# Shaping a Minibinder Against a BTB Domain-Containing Protein

The target is a BTB domain-containing protein from a bilaterian animal, and the sequence used here may be a single domain of it. The binding site is a largely helical surface with a loop at one edge.

Target sequence: MADLADDAVLFQASDFPSQGYSLMQDIRRQGKLCDVTLKVGDHKFTAHRIVLAATIPYFHAMFTHDMVECKQDEISIQGIEPSALEAMVNYAYCGQVQMDVTNVQSLLVAASFLQLHPVKEACCSFLEDR

Starting minibinder, 75 residues long: MSAEERIRELIEAAKKGSISHEEFREAIYEIFRDAEENGDSVADIFIEIVQALIKNGLQDYVDLVVNVYIEYLKQ

The two are predicted to dock like this:
């Protein structure tokens, strides 16, 4: 006897993961649902812990291994430029970073600090072509 | 010895495996200090070192140089 499961179909939405990250970026830009603040000098950037942990190895380790920082609403970061940290937060949500001769040094420092190997390799490729 | 010559020697030692990571860190720090004392841009020297590492197949050393650079800037 034929099983009713034989009549089932699987629907798959196109670009579902990338659309989800784009909507989460819109929510972040509205200041909604954010649960962490990153501080560099006098600059502060709000974000979602789950997005940072999913996309940035430094934050993955911090937020998922019961480090002291995982319990703090505000996390101070030293040694990287505010504009580079902002670029890395944007990267966590959209997978894109614009680099040029004026920022590649600061991006390389930030990407190395955050263990963002894809961005680090892109910085190295940019520098190799020069 | 010029910064360029020191960088080249450091690269060759790393390629041969004849220098430890600690010795490499110390050499990089000294290159930055000497550059600053000579009125040269430490940022430019940092980029020169990174480019030399890439061109010589030593990208694994880039993180180490970045860490020294951050440490140097904090002093």
């Amino acid at each position: 006897m034929a099983d009713l499961a034989d009549d089932a179909v699987l629907f798959q939405a196109s670009d579902f993961p990338s659309q989800g990250y784009s909507l989460m970026q819109d929510i972040r830009r509205q200041g909604k649902l954010c649960d962490v603040t990153l501080k560099v000098g006098d600059h502060k950037f709000t974000a979602h812990r789950i997005v940072l942990a999913a996309t940035i190895p430094y934050f993955h380790a911090m937020f998922t291994h019961d480090m002291v920082e995982c319990k703090q609403d505000e996390i101070s970061i030293q040694g990287i430029e505010p504009s580079a940290l902002e670029a890395m937060v944007n990267y966590a949500y959209c997978g894109q970073v614009q680099m040029d001769v004026t920022n590649v040094q600061s991006l390389l420092v930030a990407a190395s600090f955050l263990q963002l190997h894809p961005v680090k390799e892109a910085c190295c490729s940019f520098l190799e072509d020069r | 010895m010029s910064a360029e010559e020191r960088i080249r020697e450091l690269i060759e030692a790393a390629k041969k495996g004849s220098i430890s990571h600690e010795e490499f860190r110390e050499a990089i720090y000294e290159i930055f200090r000497d550059a600053e004392e000579n009125g040269d841009s430490v940022a430019d020297i940092f980029i020169e070192i990174v480019q030399a590492l890439i061109k010589n197949g030593l990208q694994d050393y880039v993180d180490l140089v970045v860490n020294v650079y951050i440490e140097y800037l904090k002093q």

Every structure and effect described here is computed rather than measured.

Binder helices 3 and 4 lie against the target helices between Gln105 and Glu128, and helix 4 reaches the loop at Gln78. All residues numbered 78 or above are the target's, and all lower numbers mentioned are the binder's. Each variant is made from, and compared with, the best design so far, called the current lead.

## The central patch and its borders

The first variant has isoleucine in place of Phe46 and glutamate in place of Asp63. Phe46 rests on target Gln105, Leu108 and Val109, while Asp63 hydrogen-bonds to Ser112 and forms a salt bridge with Lys120. Predicted binding is greatly weakened, and the binder cannot be placed reliably. Losing the broad ring or lengthening the acidic side chain could each be responsible.

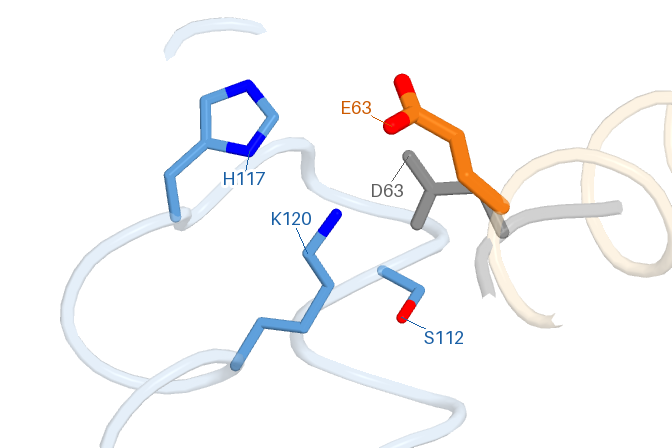
Glutamate in place of Asp63 near target Ser112, His117 and Lys120, with the old side chain gray, the new one orange and target residues blue. The close-ups each come from a single predicted structure, whose polar contacts are dashed; only those that persist from model to model count as bonds in the text.

Next come asparagine in place of Asp63, the partner of Ser112 and Lys120, and phenylalanine in place of Ile70, which lies against Val109 and Phe113. The prediction is a large loss, with no trustworthy binding arrangement. Asparagine lacks the charge for a salt bridge and phenylalanine may be too bulky, but the two effects cannot be separated.

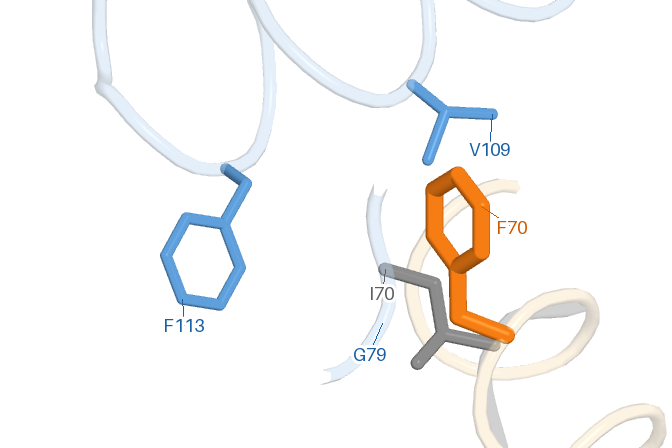
Phenylalanine in place of Ile70, overlaid on the earlier pose beside target Gly79, Val109 and Phe113.

Leucine in place of Ala43 enlarges a helix 3 residue that only grazes target Gln105. The modelled complex is likely far looser, and its geometry is uncertain. This single change suggests that position 43 cannot accommodate a large nonpolar side chain.

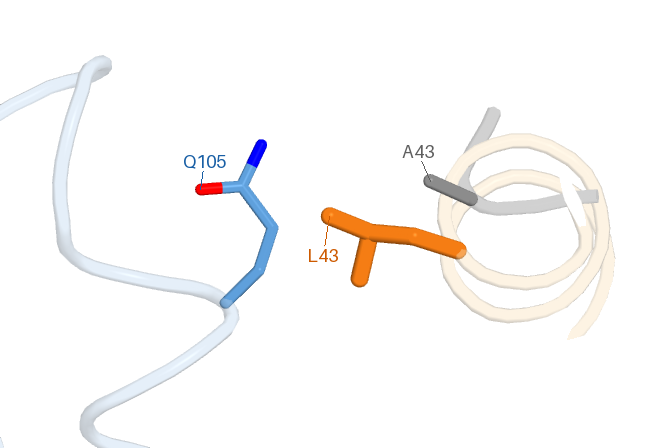
Leucine in place of Ala43, beside target Gln105.

Another variant puts arginine in place of Glu5, which has no lasting target contact, and leucine in place of Lys74, which leans on Gln78. The binder is expected to bind better, and it becomes the current lead. Leu74 touches both Gln78 and Gly79, while Arg5 stays out of the interface. A nonpolar fit against the loop is the likelier explanation, although neither change is tested alone.

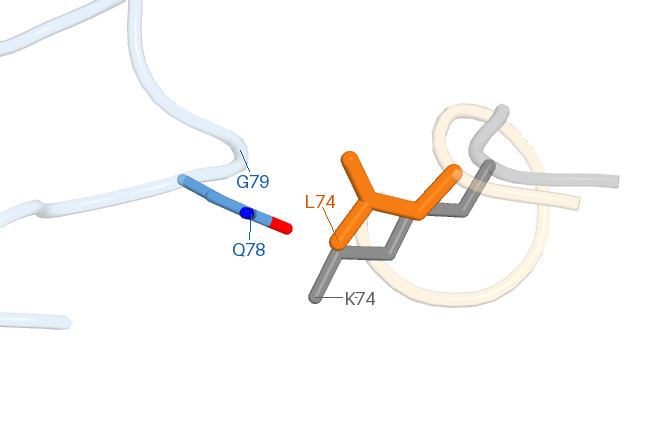
Leucine in place of Lys74, beside target Gln78 and Gly79.

Valine in place of Ala43, at the edge of Gln105, is paired with proline in place of Ile70, which covers Val109 and Phe113. Computed binding falls sharply, leaving no dependable model of the complex. Proline lacks the backbone hydrogen that helical hydrogen bonding needs and may distort helix 4, while valine may crowd position 43.

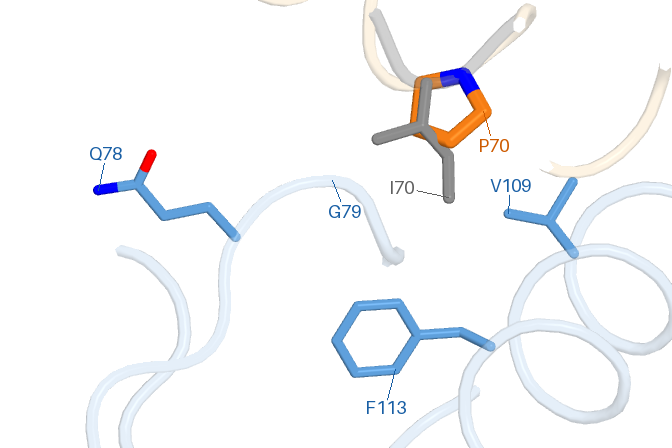
Proline in place of Ile70, overlaid on the earlier pose near target Gln78, Gly79, Val109 and Phe113.

## Along helices 3 and 4

Proline in place of Ile54 comes with glutamine in place of Val66. Ile54 contacts target Cys124 and Glu128, and Val66 contacts Val109 and Ser112. A large loss is predicted, and the binder's position becomes unclear. Proline may disrupt helix 3, and glutamine may bring a polar amide into a snug, partly nonpolar contact.

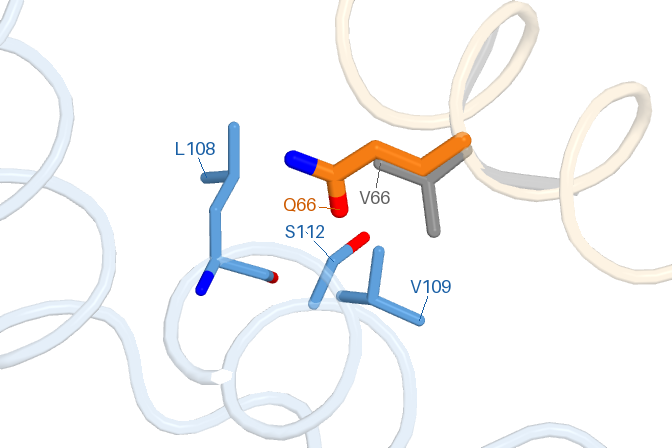
Glutamine in place of Val66, overlaid on the earlier pose near target Leu108, Val109 and Ser112.

The next variant has methionine in place of Val50, which touches Leu108, and threonine in place of Leu74, which touches Gln78 and Gly79. The predicted complex is looser than with the current lead. Met50 still meets Leu108, but Thr74 reaches only Gln78. Elsewhere, Ile54 gains Leu127, Gln51 loses its hydrogen bond to the Leu127 backbone, and Gln59 loses Cys124 and a hydrogen bond to Glu121. The longer methionine may shift the helices, or threonine may cover the loop less well.

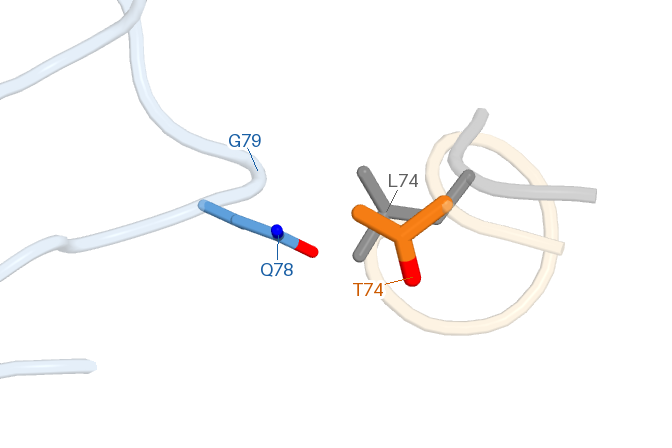
Threonine in place of Leu74, beside target Gln78 and Gly79.

Serine in place of Gln51, which bonds to the Leu127 backbone, accompanies leucine in place of Ile54, which sits on Cys124 and Glu128. Carrying both, the binder is expected to bind worse. Leu54 keeps those neighbours, but Ser51 scarcely reaches Leu127. Binder Lys55 gains a hydrogen bond to the Arg130 backbone, while Gln59 parts from Glu121 and Cys124, and Val62 from Leu108. Serine's short reach or leucine's different branching may unsettle this region.

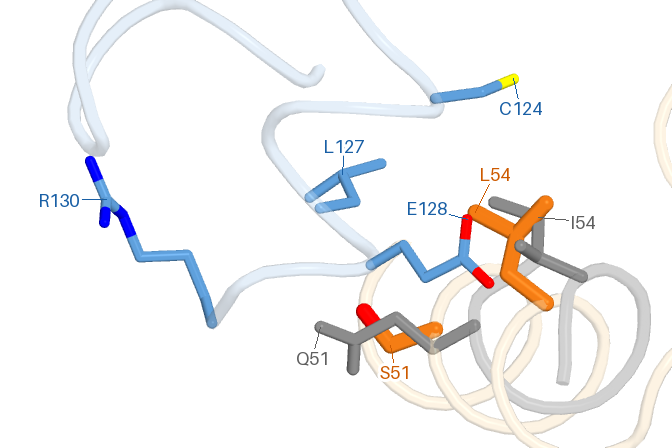
Leucine in place of Ile54 and serine in place of Gln51, near target Cys124, Leu127, Glu128 and Arg130.

Methionine in place of Gln51, the partner of the Leu127 backbone, is tried with tyrosine in place of Val62, which abuts Leu108. Modelled binding is much weakened, with no reliable placement. Methionine cannot donate glutamine's hydrogen bond, and tyrosine may overfill the space left by valine. Either could matter.

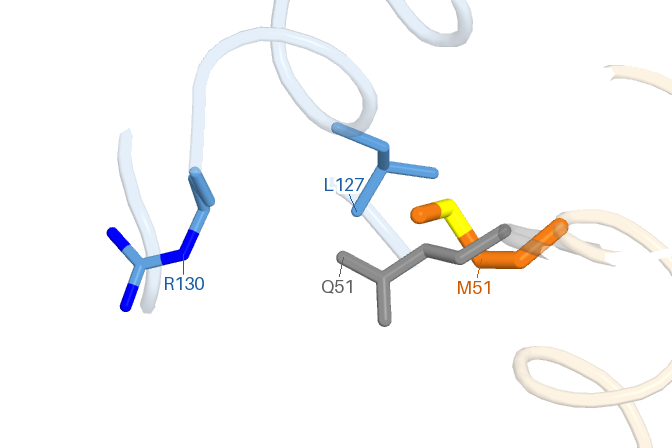
Methionine in place of Gln51, near target Leu127 and Arg130.

Tyrosine in place of Phe46 adds a hydroxyl to the ring lying on target Gln105, Leu108 and Val109. The prediction is a large loss, and the new contacts cannot be read with confidence. The hydroxyl probably lacks either room or a hydrogen-bonding partner in this mostly nonpolar patch.

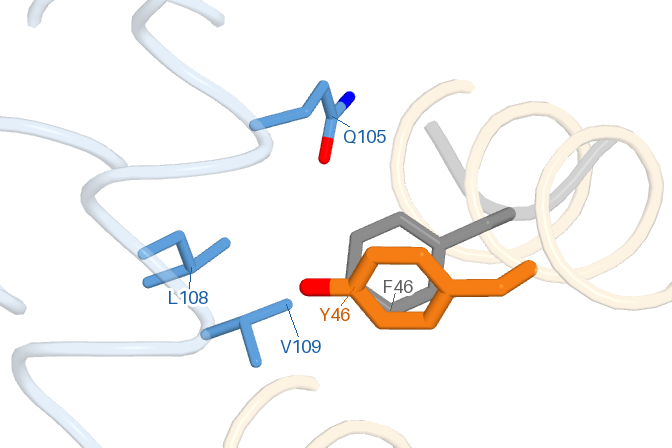
Tyrosine in place of Phe46, beside target Gln105, Leu108 and Val109.

## The loop and the surface around Gln105

Histidine in place of Leu74 alters the residue resting on target Gln78 and Gly79. The computed complex is likely looser. His74 touches Gly79 and hydrogen-bonds to its backbone, but leaves Gln78, and Ile70 loses Phe113. The new bond apparently does not repay the lost packing.

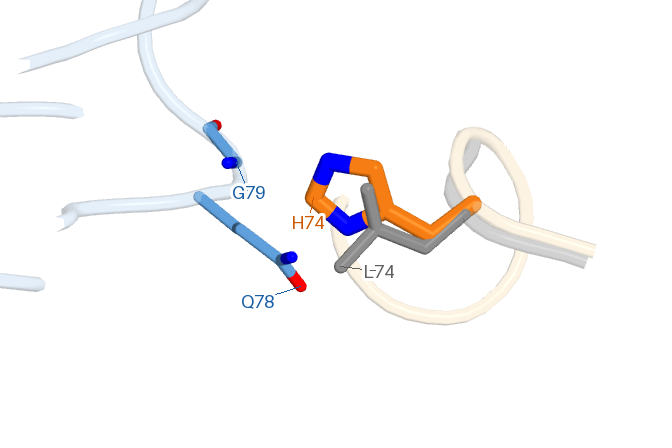
Histidine in place of Leu74, beside target Gln78 and Gly79.

Serine in place of Ala43, which just brushes Gln105, is combined with methionine in place of Ile47, which spans Gln105 and Leu127. This binder is predicted to bind better and becomes the current lead. Ser43 hydrogen-bonds to Gln105, Met47 keeps both neighbours, and Ile54 gains Leu127, although Phe46 loses Leu108 and Gln51 loses its backbone bond. Unlike leucine, serine is small and polar, which may suit the Gln105 amide. The flexible methionine could equally contribute.

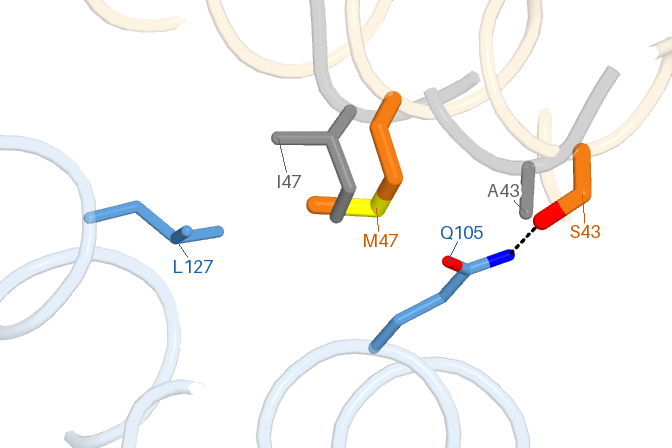
Methionine in place of Ile47 and serine in place of Ala43, near target Gln105 and Leu127.

Asparagine in place of Tyr69 comes with tyrosine in place of Ile70. Both original residues touch target Val109, and Ile70 also meets Phe113. Predicted binding drops steeply, and no convincing complex emerges. Asparagine may leave Val109 uncovered, while a ring at position 70 may again be too large.

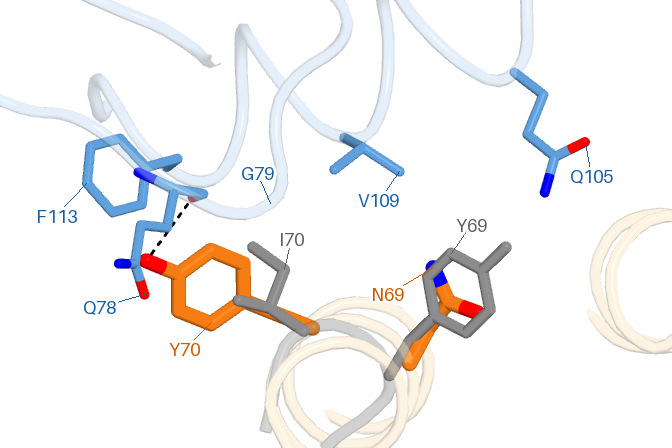
Tyrosine in place of Ile70 and asparagine in place of Tyr69, near target Gln105, Val109, Phe113 and the Gln78–Gly79 loop.

## The acidic edge around Cys124

Glutamate in place of Ile54 changes a residue that now contacts target Cys124, Leu127 and Glu128. The computed result is a large loss, with the binder's placement in doubt. A carboxylate probably gives up nonpolar packing and is repelled by Glu128.

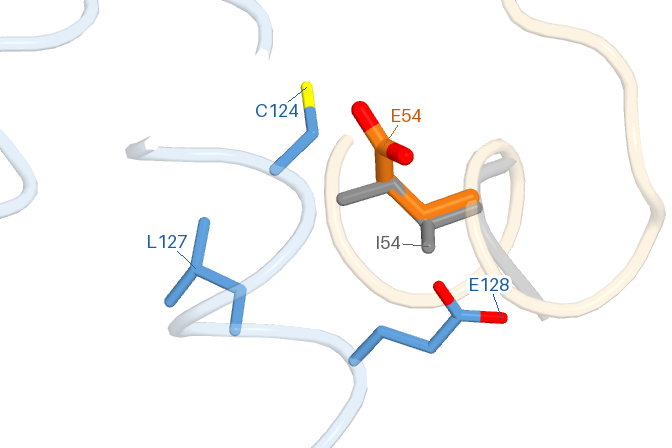
Glutamate in place of Ile54, overlaid on the earlier pose beside target Cys124, Leu127 and Glu128.

Arginine in place of Gln59 changes a helix 4 residue lying against target Cys124. The modelled complex is likely tighter, and this variant becomes the current lead. Arg59 keeps Cys124 and forms salt bridges with Glu121 and Glu128. Its long chain and positive tip appear well matched to a cysteine flanked by acidic residues.

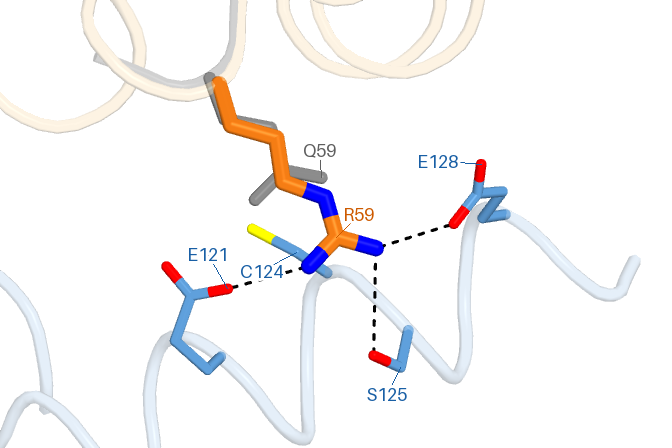
Arginine in place of Gln59, near target Glu121, Cys124, Ser125 and Glu128.

## Outlying positions and the contact with Val109

Serine in place of Met1, in a loop, and arginine in place of Glu30, on helix 2, change residues that do not consistently touch the target. The binder is expected to bind much like the current lead, which is retained. Neither new residue engages the target, which probably explains the result.

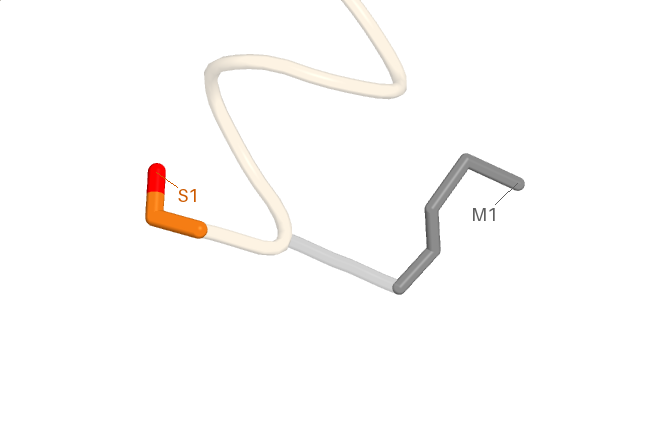
Serine in place of Met1, with the old binder overlaid on the new pose and no target residue close enough to draw.

Serine in place of Ala3 changes a helix 1 position outside the interface. Predicted binding is essentially unchanged, and the change is not carried forward. Ser3 likewise finds no lasting partner on the target.

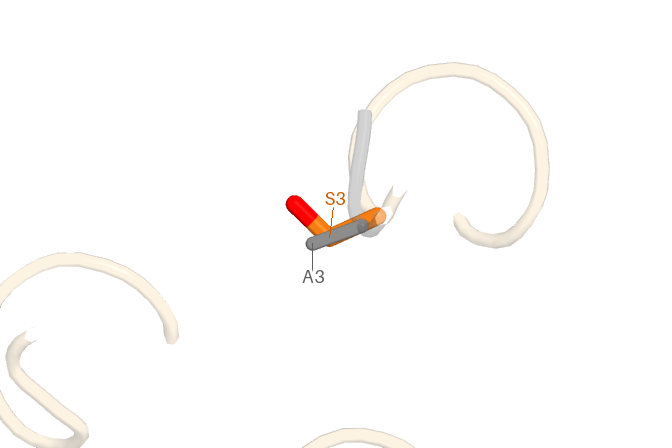
Serine in place of Ala3, with no target residue close enough to draw.

Serine in place of Val66, which contacts Val109 and Ser112, is paired with valine in place of Ile70, which contacts Val109 and Phe113. The prediction is a large loss. Ser66 hydrogen-bonds to Ser112 but no longer covers Val109, and Val70 only skims Gly79 and Val109. Together, the smaller side chains probably remove more packing than a hydrogen bond can replace.

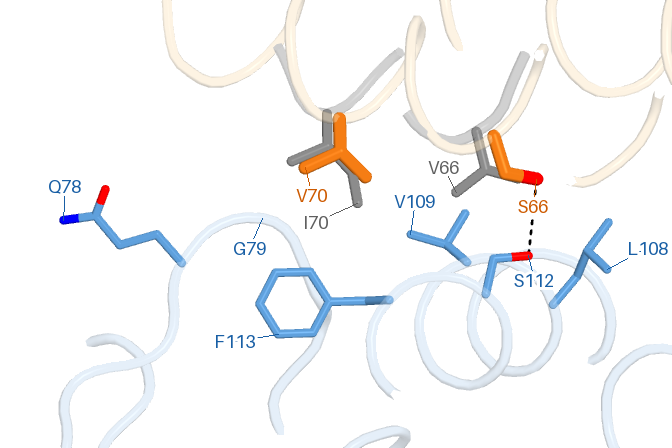
Valine in place of Ile70 and serine in place of Val66, near target Gly79, Leu108, Val109, Ser112 and Phe113.

## The whole interface

The best design has arginine in place of Glu5, serine in place of Ala43, methionine in place of Ile47, arginine in place of Gln59 and leucine in place of Lys74. It is predicted to bind far better than the starting design, with a confidently modelled interface.

Final sequence: MSAERRIRELIEAAKKGSISHEEFREAIYEIFRDAEENGDSVSDIFMEIVQALIKNGLRDYVDLVVNVYIEYLLQ

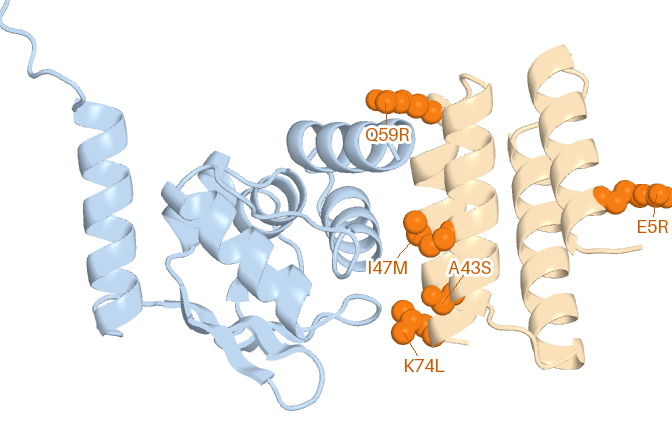
The final complex, with the target pale blue, the binder pale orange and side chains that differ from the start as orange spheres.

The predictions favor closely fitted, largely nonpolar side chains over target Leu108, Val109 and Phe113, supplied by binder Phe46, Val50, Val62, Val66, Tyr69 and Ile70. Met47 and Ile54 extend this packing to Leu127, and leucine fares best among the residues tried at position 74, against the loop.

Around that centre, they favor matched polar partners: arginine at 59 for Glu121 and Glu128, aspartate at 63 for Ser112 and Lys120, and a small residue such as serine at 43 for Gln105. Of these, only the benefit of Arg59 is shown by a single change.

The clearest things to avoid are bulk at 43, a hydroxyl on the ring at 46, negative charge at 54 and histidine at 74. Paired changes also argue against proline in the contacting helices, aromatic rings at 62 or 70, and trading the packing at 66 and 70 for smaller or more polar side chains.